The binder, an antibody Fv, covers a patch of strands and neighboring loops on a DUF6841 domain-containing protein from Curtobacterium. Charged side chains crowd this surface, with a few nonpolar ones between them. Every structure and binding outcome here is computed, not measured.

Target: MHDISHTTRPTAELTEWFFDDYLPAWTGAALRDDPAFIGAYWASPLWVGDDHGAATLMPDDNAVRQWAAGTFARLRDSGYARTEVLDRRVVAHTTNGGTVEVLWSRVRHDGTEIERLAVHFTVMRTQAGIRAVAIQALGTDASTL

Starting binder, the first lead: VH: QVQLQESGPGLVKPSETLSLTCTVSGFSHKNYFDHWVRQAPGKGLEWLGVIDSGEVTFYNTPFTSRLTISVDTSKNQFSLKLSSVTAADTAVYYCARNPGSGFDHWGQGTLVTVSS VL: EIVLTQSPDFQSVTPKEKVTITCRASQSVRGSLHWYQQKPDQSPKLLIKHASILLSGIPSRFSGSGSGTDFTLTINSLEAEDAATYYCQQSYSSPQTFGQGTKLEIK

In silico complex, binder last:
């Protein structure tokens, strides 16, 4: 049993993990208000950042779960139903990690847009599996990355 | 390829209920929004309402008391019922499905005439 | 409710000309503005979503721009098959709304 290509397989694996596994699971967890589920996808420690100050380190599982819970509560209060991916760029830097850049629209149950974000994920294979280890997000009106 | 098809009676009497069904084929995405849009003869497009794949509904304000949108996910169908119709409800009715932005998949439209 | 006002309502155009259609929103819709083409007796066809994303299969002579309240659809070298009615539509706030339409005819 053999790969078709070792130079393209890590990118395909990362793409499948993010868009076929992580993103649907995140949406499900948000709708169920289940922030503990996110530990299967986000590492601790986790670096998070945006345009509003210095990056914040989430040092352990409890901090990551609380940050996810805050995000889920805000989105539920806004009527969150799902995420529409508008653009993406995936690069495997090693066989064990890479980056996912994504532009997405968070959509309400009535089909209207809550917010649009350009998001950069640093993703690595850890001892516990593939995890996001850093996440940076930017609010935007753009339609492409 | 995704295809949507409206079906139902083309003629409805005043004060009765207009009932349409949209059948969707070729669609492989799990999460979507199902819309009804209408167009009176010679007029523009009017959004009626939406139901998502979780069956949450939203209706345009003038229709909140008369409109019901429902879904049968096992048949990949969604439906419109508009009660107490008048001549003002004569229009081409379109069904549409999208992932959340712009209506990229439309039915062919069906004319419903409200007349005695 | 967000009102979308298109301009012009009607325009008679010559092939090869550049055509500009505008859509003004009564309040900001940020980037949630979409453009459709509708030919007689046909369903609307999505041309552009989110102000500037050209849908697959739409000719590159079509482009869109704008954010907030002011949006533009441009046809850079009009062809005869572009004679149609064009609508803008917002999905920022419920109820979702359409502009009144802009009819283009070949003169």
């Amino acid at each position: 049993m053999h790969d078709i290509s070792h130079t393209t397989r890590p990118t395909a694996e990362l793409t499948e993990w993010f868009f076929d596994d992580y993103l649907p699971a995140w949406t499900g967890a948000a709708l169920r208000d289940d922030p503990a589920f996110i530990g299967a996808y986000w590492a601790s420690p986790l670096w998070v950042g945006d345009d509003h100050g210095a990056a914040t380190l989430m040092p352990d599982d409890n901090a990551v779960r609380q940050w996810a819970a805050g995000t889920f509560a805000r989105l539920r209060d806004s009527g969150y139903a799902r995420t529409e991916v508008l653009d993406r760029r995936v690069v495997a830097h090693t066989t064990n990690g890479g980056t996912v850049e994504v532009l997405w629209s968070r959509v309400r149950h009535d089909g209207t847009e809550i917010e649009r974000l350009a998001v950069h994920f640093t993703v690595m294979r850890t001892q516990a599996g593939i995890r996001a280890v850093a996440i940076q997000a930017l609010g935007t009106d753009a339609s492409t990355l | 390829q995704v295809q949507l098809q409206e079906s139902g009676p083309g003629l409805v009497k005043p004060s009765e209920t207009l009932s349409l069904t949209c059948t969707v084929s070729g669609f492989s995405h799990k999460n979507y929004f199902d819309h009804w849009v209408r167009q009176a003869p010679g007029k523009g497009l009017e959004w009626l309402g939406v139901i998502d794949s979780g069956e949450v509904t939203f209706y345009n304000t003038p229709f909140t008391s008369r409109l019901t949108i429902s879904v049968d996910t096992s048949k990949n169908q969604f439906s419109l019922k508009l009660s107490s119709v008048t001549a003002a409800d004569t229009a081409v009715y379109y069904c549409a499905r999208n992932p959340g932005s712009g209506f990229d998949h439309w039915g062919q439209g069906t004319l419903v005439t409200v007349s005695s | 409710e967000i009102v979308l006002t298109q301009s012009p309502d009607f325009q008679s155009v010559t092939p090869k000309e550049k055509v500009t259609i505008t859509c003004r929103a009564s309040q900001s819709v940020r980037g949630s503005l979409h453009w459709y083409q509708q030919k007689p007796d046909q369903s609307p066809k999505l041309l552009i979503k989110h102000a500037s994303i050209l849908l697959s299969g739409i000719p590159s002579r079509f482009s869109g721009s704008g954010s907030g309240t002011d949006f533009t659809l441009t046809i850079n070298s009009l062809e005869a098959e572009d004679a149609a009615t064009y609508y803008c539509q917002q999905s920022y706030s419920s109820p979702q709304t359409f502009g009144q339409g802009t009819k283009l005819e070949i003169k």

Numbering is sequential along each chain. Binder residues are marked VH or VL, and unmarked residues belong to the target.

Does VH D52→S/V56→I reduce predicted affinity? Yes, it falls sharply. In the current lead, both CDR-H2 residues meet H109, the aspartate by a hydrogen bond and the valine by packing. The mutant has no reliable bound structure, and neither swap can be blamed alone.

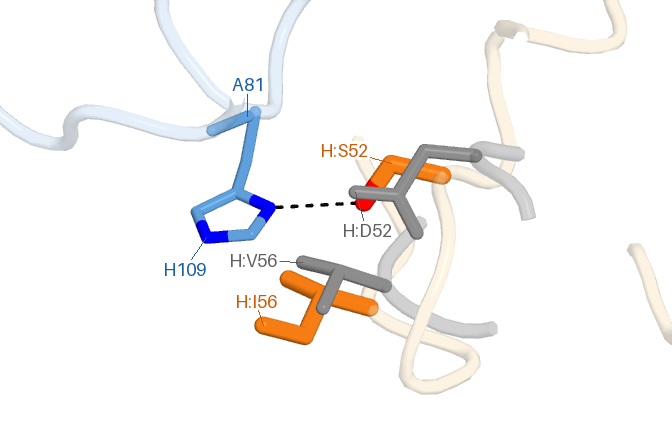
VH D52→S/V56→I near A81 and H109, with old side chains gray, new ones orange and target residues blue. The close-ups each come from a single predicted structure, whose polar contacts are dashed; the text counts only contacts that most of the models share.

Is binding preserved in the VL S32→W mutant? No, it is predicted to be greatly reduced. The CDR-L1 serine hydrogen-bonds to E113. Tryptophan may be too bulky here, though the modelled complex is too uncertain to show this.

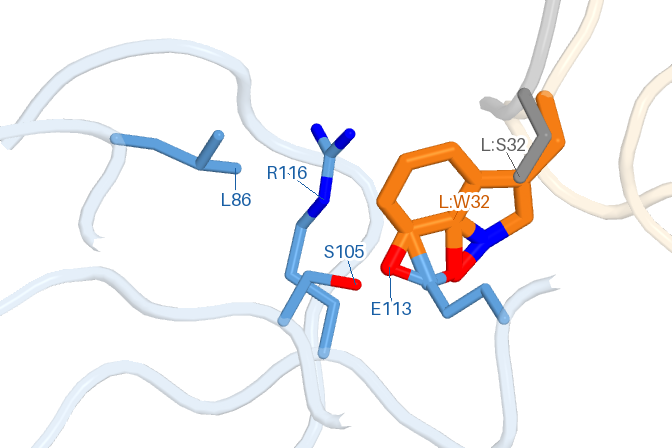
VL S32→W with L86, S105, E113 and R116.

True or false: VH S101→Q boosts predicted affinity? True, by a wide margin. Serine at this CDR-H3 position hydrogen-bonds to E84. Glutamine bonds to E84 through both backbone and side chain, adds a bond to S105 and rests against V107, suggesting that its extra reach matters. VL also gains hydrogen bonds to R116, T140 and S143. This mutant becomes the current lead.

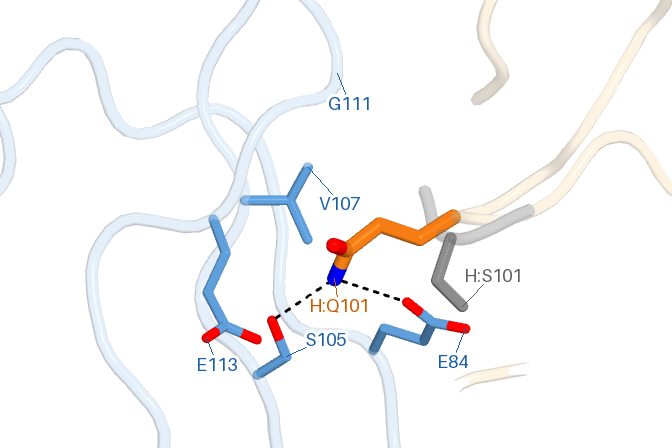
VH S101→Q with E84, S105 and V107.

Can the VH Q101→W mutant out-bind the current lead? No, it is predicted to fall far short. It cannot be placed on the target with confidence; a large, rigid ring probably fits poorly where glutamine bonds to E84 and S105.

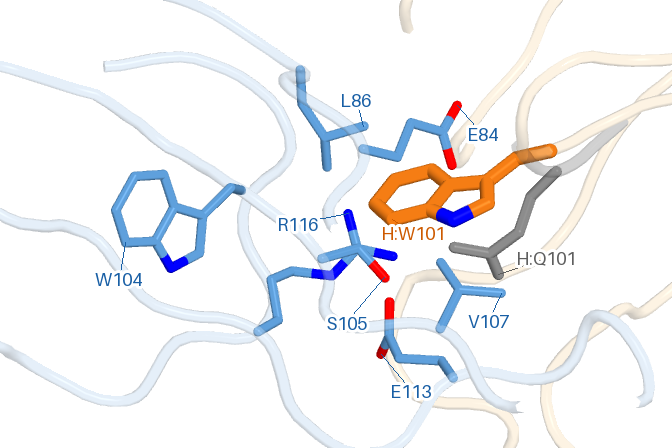
VH Q101→W laid onto the earlier design's pose, near E84, S105 and V107.

Is binding better after VH N31→E/Q101→G, or not? Not better: predicted binding is worse. The backbone hydrogen bond from VH 31 to R82 gives way to packing, while glycine only grazes E84 and G111. The three recently gained VL bonds also disappear. Losing glutamine is a plausible cause, but the swaps are not separated.

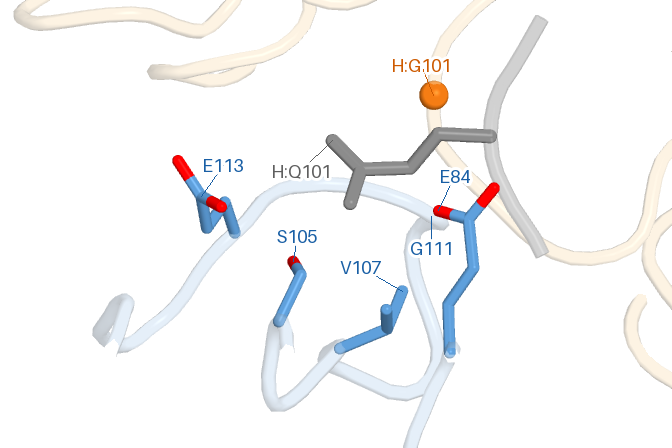
VH Q101→G with E84, S105, V107 and G111.

How does VH F33→Y/G100→R compare with the current lead? Its predicted affinity is lower. Tyrosine gains a hydrogen bond to the R108 backbone but loses phenylalanine's contact with V107. Where glycine made little contact, arginine lies against E84 and brings positive charge close to R82. Repulsion, lost packing or both may contribute.

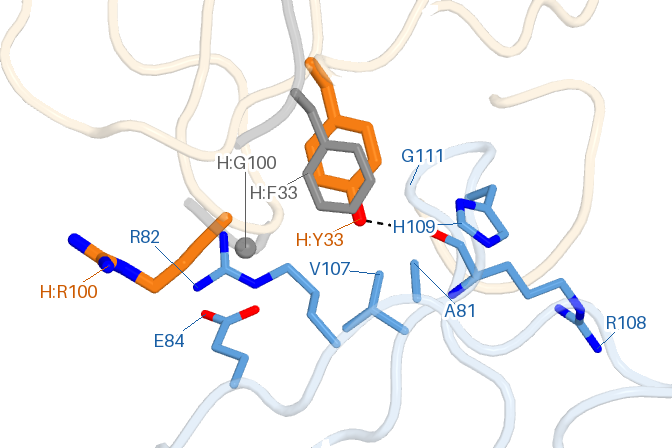
VH F33→Y/G100→R with R82, E84, V107 and R108.

Does VH Q101→K reduce affinity? Yes, the predicted drop is large, and no dependable bound arrangement emerges. Lysine might seem a natural partner for E84, but it cannot both donate and accept hydrogen bonds as glutamine's amide can, which may matter beside S105.

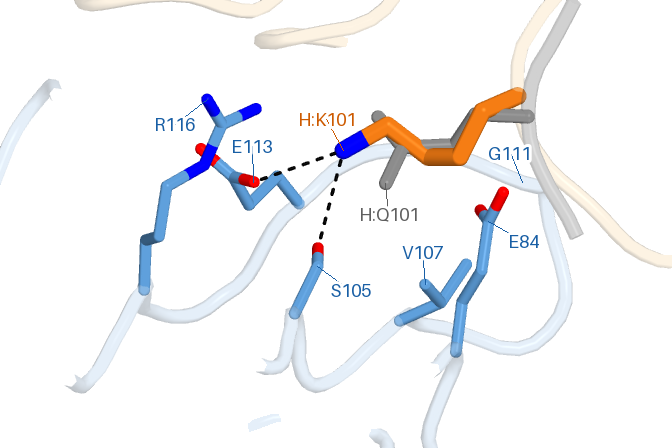
VH Q101→K with E84, S105, E113 and R116.

Is binding preserved in VH F58→R/VL S32→N? Yes, predicted binding is essentially preserved. Arginine trades phenylalanine's contact with H109 for a salt bridge to D110. Asparagine keeps serine's hydrogen bonds to E113 and R116, although neighboring VL G31 loses its bond to R116. Neither swap is carried forward.

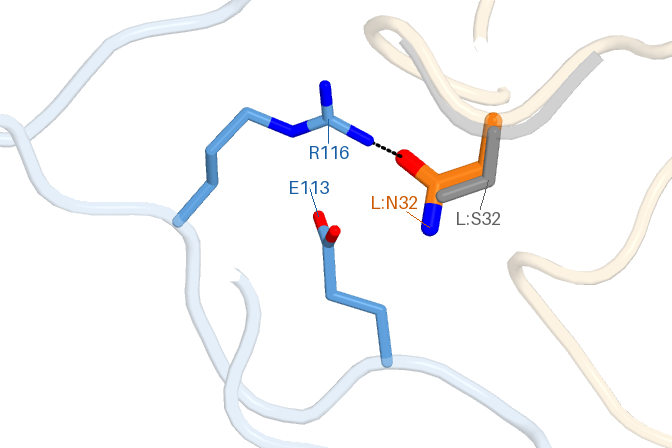
VL S32→N with E113 and R116.

True or false: VL Y92→K raises predicted affinity? True, and the swap joins the current lead. Both residues merely brush R108, T112 and E113 from CDR-L3, so direct contacts do not explain the gain. However, VL R30 exchanges its bonds with T140 and D141 for a salt bridge to E113 and hydrogen bonds to the E113 and I114 backbones. That shift may help, as may extra positive charge near E113.

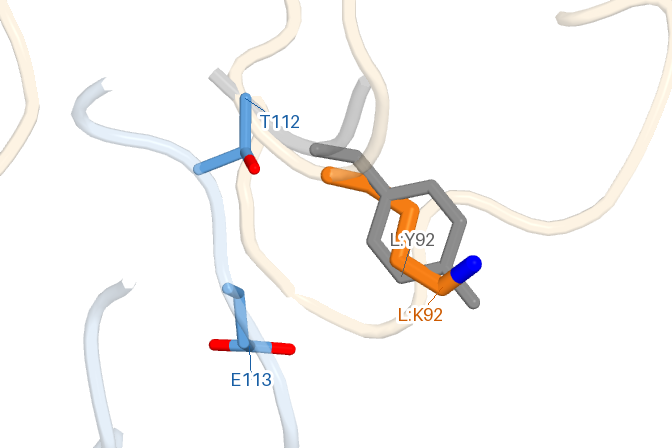
VL Y92→K with T112 and E113.

Can VH D52→L out-bind the current lead? No, its computed binding is weaker. Leucine still touches H109 but cannot replace aspartate's hydrogen bond, suggesting that the histidine needs a polar partner at this position.

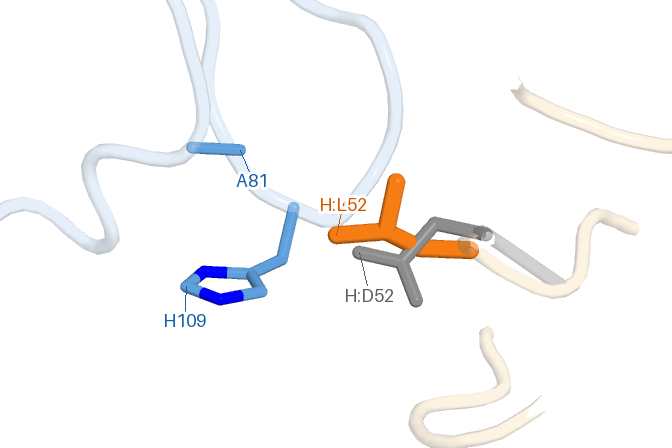
VH D52→L with A81 and H109.

Is binding better after VL G31→D/S91→Q, or not? It is predicted to be far worse, with no trustworthy structure of the complex. Both original residues hydrogen-bond through their backbones, glycine to R116 and serine to E113. Larger side chains could disrupt these close approaches, and aspartate might repel D141, but each swap's share is unknown.

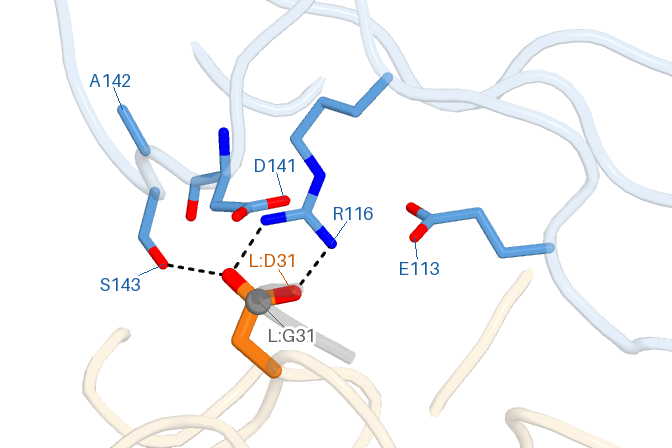
VL G31→D with E113, R116, D141 and S143.

How does the VL I53→S mutant measure up to the current lead? It falls far short in predicted affinity. Serine replaces isoleucine's packing against S143 with a hydrogen bond, and VL S52 adds another. Meanwhile, VH Q101 loses its side-chain bond to E84 and its contact with V107. Nonpolar bulk in CDR-L2 may therefore help seat the whole binder.

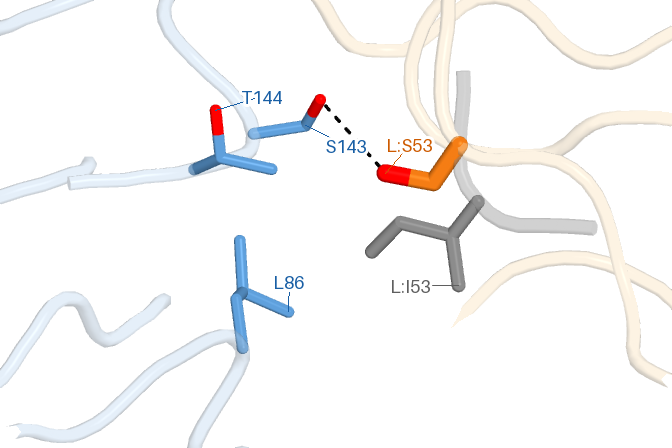
VL I53→S with L86, S143 and T144.

Does VH N31→Y/G54→L reduce affinity? No, predicted affinity increases. In CDR-H1, tyrosine replaces a backbone hydrogen bond to R82 with packing against R82 and the target's helical T27 and L31. In CDR-H2, leucine reaches L31 and H109, where glycine had no lasting contact. Covering more nonpolar surface probably helps, though neither swap can take sole credit. Both join the current lead.

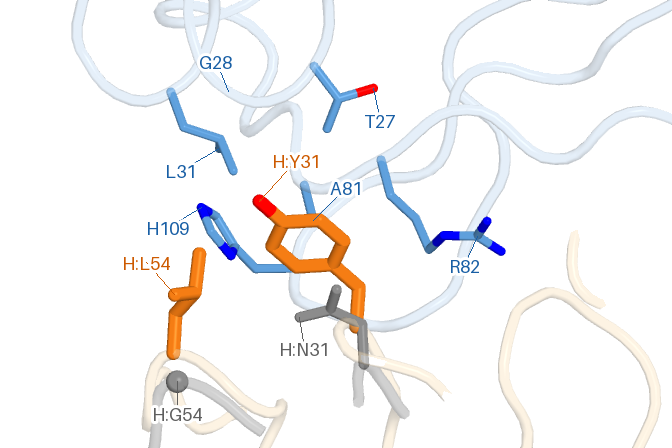
VH N31→Y/G54→L with T27, L31, R82 and H109.

Is binding preserved in VH F58→L? Yes, modelled binding is about the same. Leucine keeps contact with D110 but not H109, while VL S94 gains a hydrogen bond to D110. The aromatic ring appears dispensable, but the current lead stays as it is.

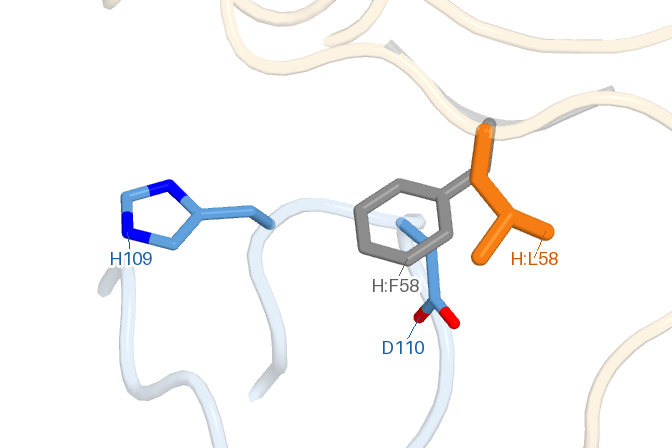
VH F58→L with H109 and D110.

True or false: VH Q101→S boosts predicted affinity? False, it goes down. Serine retains both hydrogen bonds to E84 but gives up S105 and V107. This supports the idea that glutamine's advantage lies in reaching beyond E84.

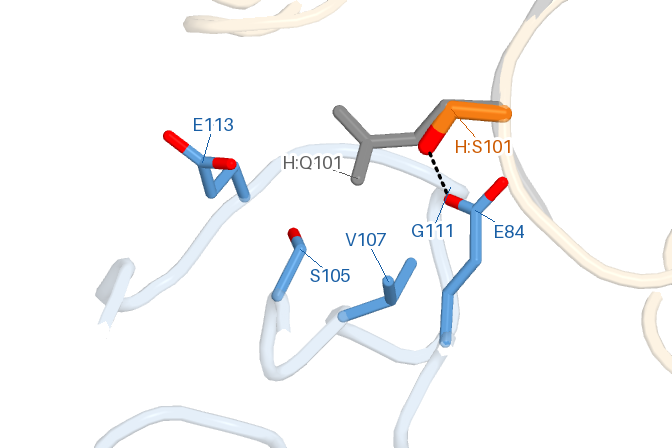
VH Q101→S with E84, S105 and V107.

Can VL K92→F out-bind the current lead? No, it is expected to bind less well. Phenylalanine, like lysine, hardly meets the target. VL R30 turns from E113 and I114 back to T140 and D141, its partners when VL 92 is tyrosine, which again suggests an indirect or electrostatic benefit from lysine.

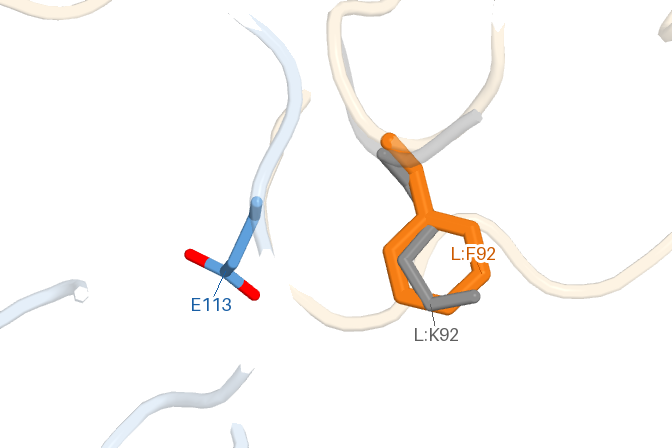
VL K92→F with E113.

How does VH F58→R alone compare with the current lead? The two match closely in predicted affinity. Arginine again forms a salt bridge with D110 and loses the packing against H109, apparently an even trade. The swap is not kept.

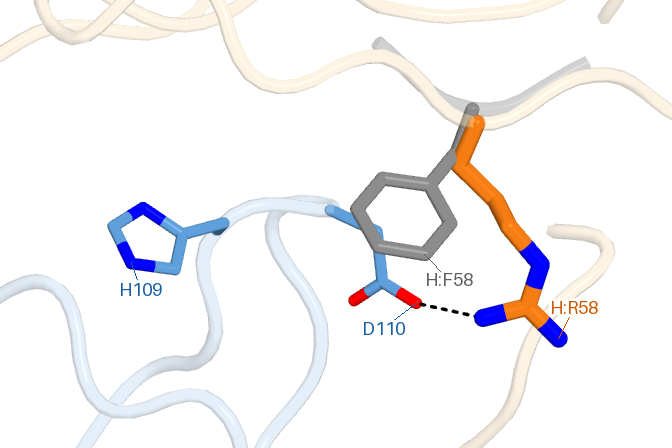
VH F58→R with H109 and D110.

The best design overall carries VH N31→Y/G54→L/S101→Q and VL Y92→K. It is predicted to bind far better than the starting binder, with a confidently modelled interface.

Final binder: VH: QVQLQESGPGLVKPSETLSLTCTVSGFSHKYYFDHWVRQAPGKGLEWLGVIDSLEVTFYNTPFTSRLTISVDTSKNQFSLKLSSVTAADTAVYYCARNPGQGFDHWGQGTLVTVSS VL: EIVLTQSPDFQSVTPKEKVTITCRASQSVRGSLHWYQQKPDQSPKLLIKHASILLSGIPSRFSGSGSGTDFTLTINSLEAEDAATYYCQQSKSSPQTFGQGTKLEIK

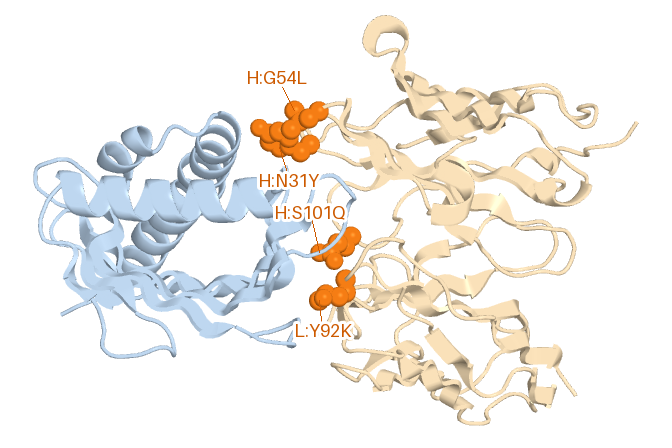
The final complex, with the target pale blue, the binder pale orange and side chains that differ from the start as orange spheres.

Against this target, the predictions favor glutamine at VH 101, spanning E84, S105 and V107. They favor tyrosine at VH 31 together with leucine at VH 54 to cover the target's helix, and aspartate at VH 52 to hydrogen-bond with H109. VH F33 supplies broad aromatic packing, while VH 58 accepts phenylalanine, leucine or arginine. On VL, they favor nonpolar isoleucine at position 53, lysine over an aromatic ring at 92, and a compact polar residue at 32 to meet E113 and R116.

The predictions argue against shortening VH 101 or placing lysine or tryptophan there, against tryptophan at VL 32, and against trading the packing of VL I53 for a hydrogen bond. More tentatively, since the evidence comes from paired swaps, they discourage adding positive charge beside R82 or enlarging VL G31 and VL S91, whose backbones bond directly to the target.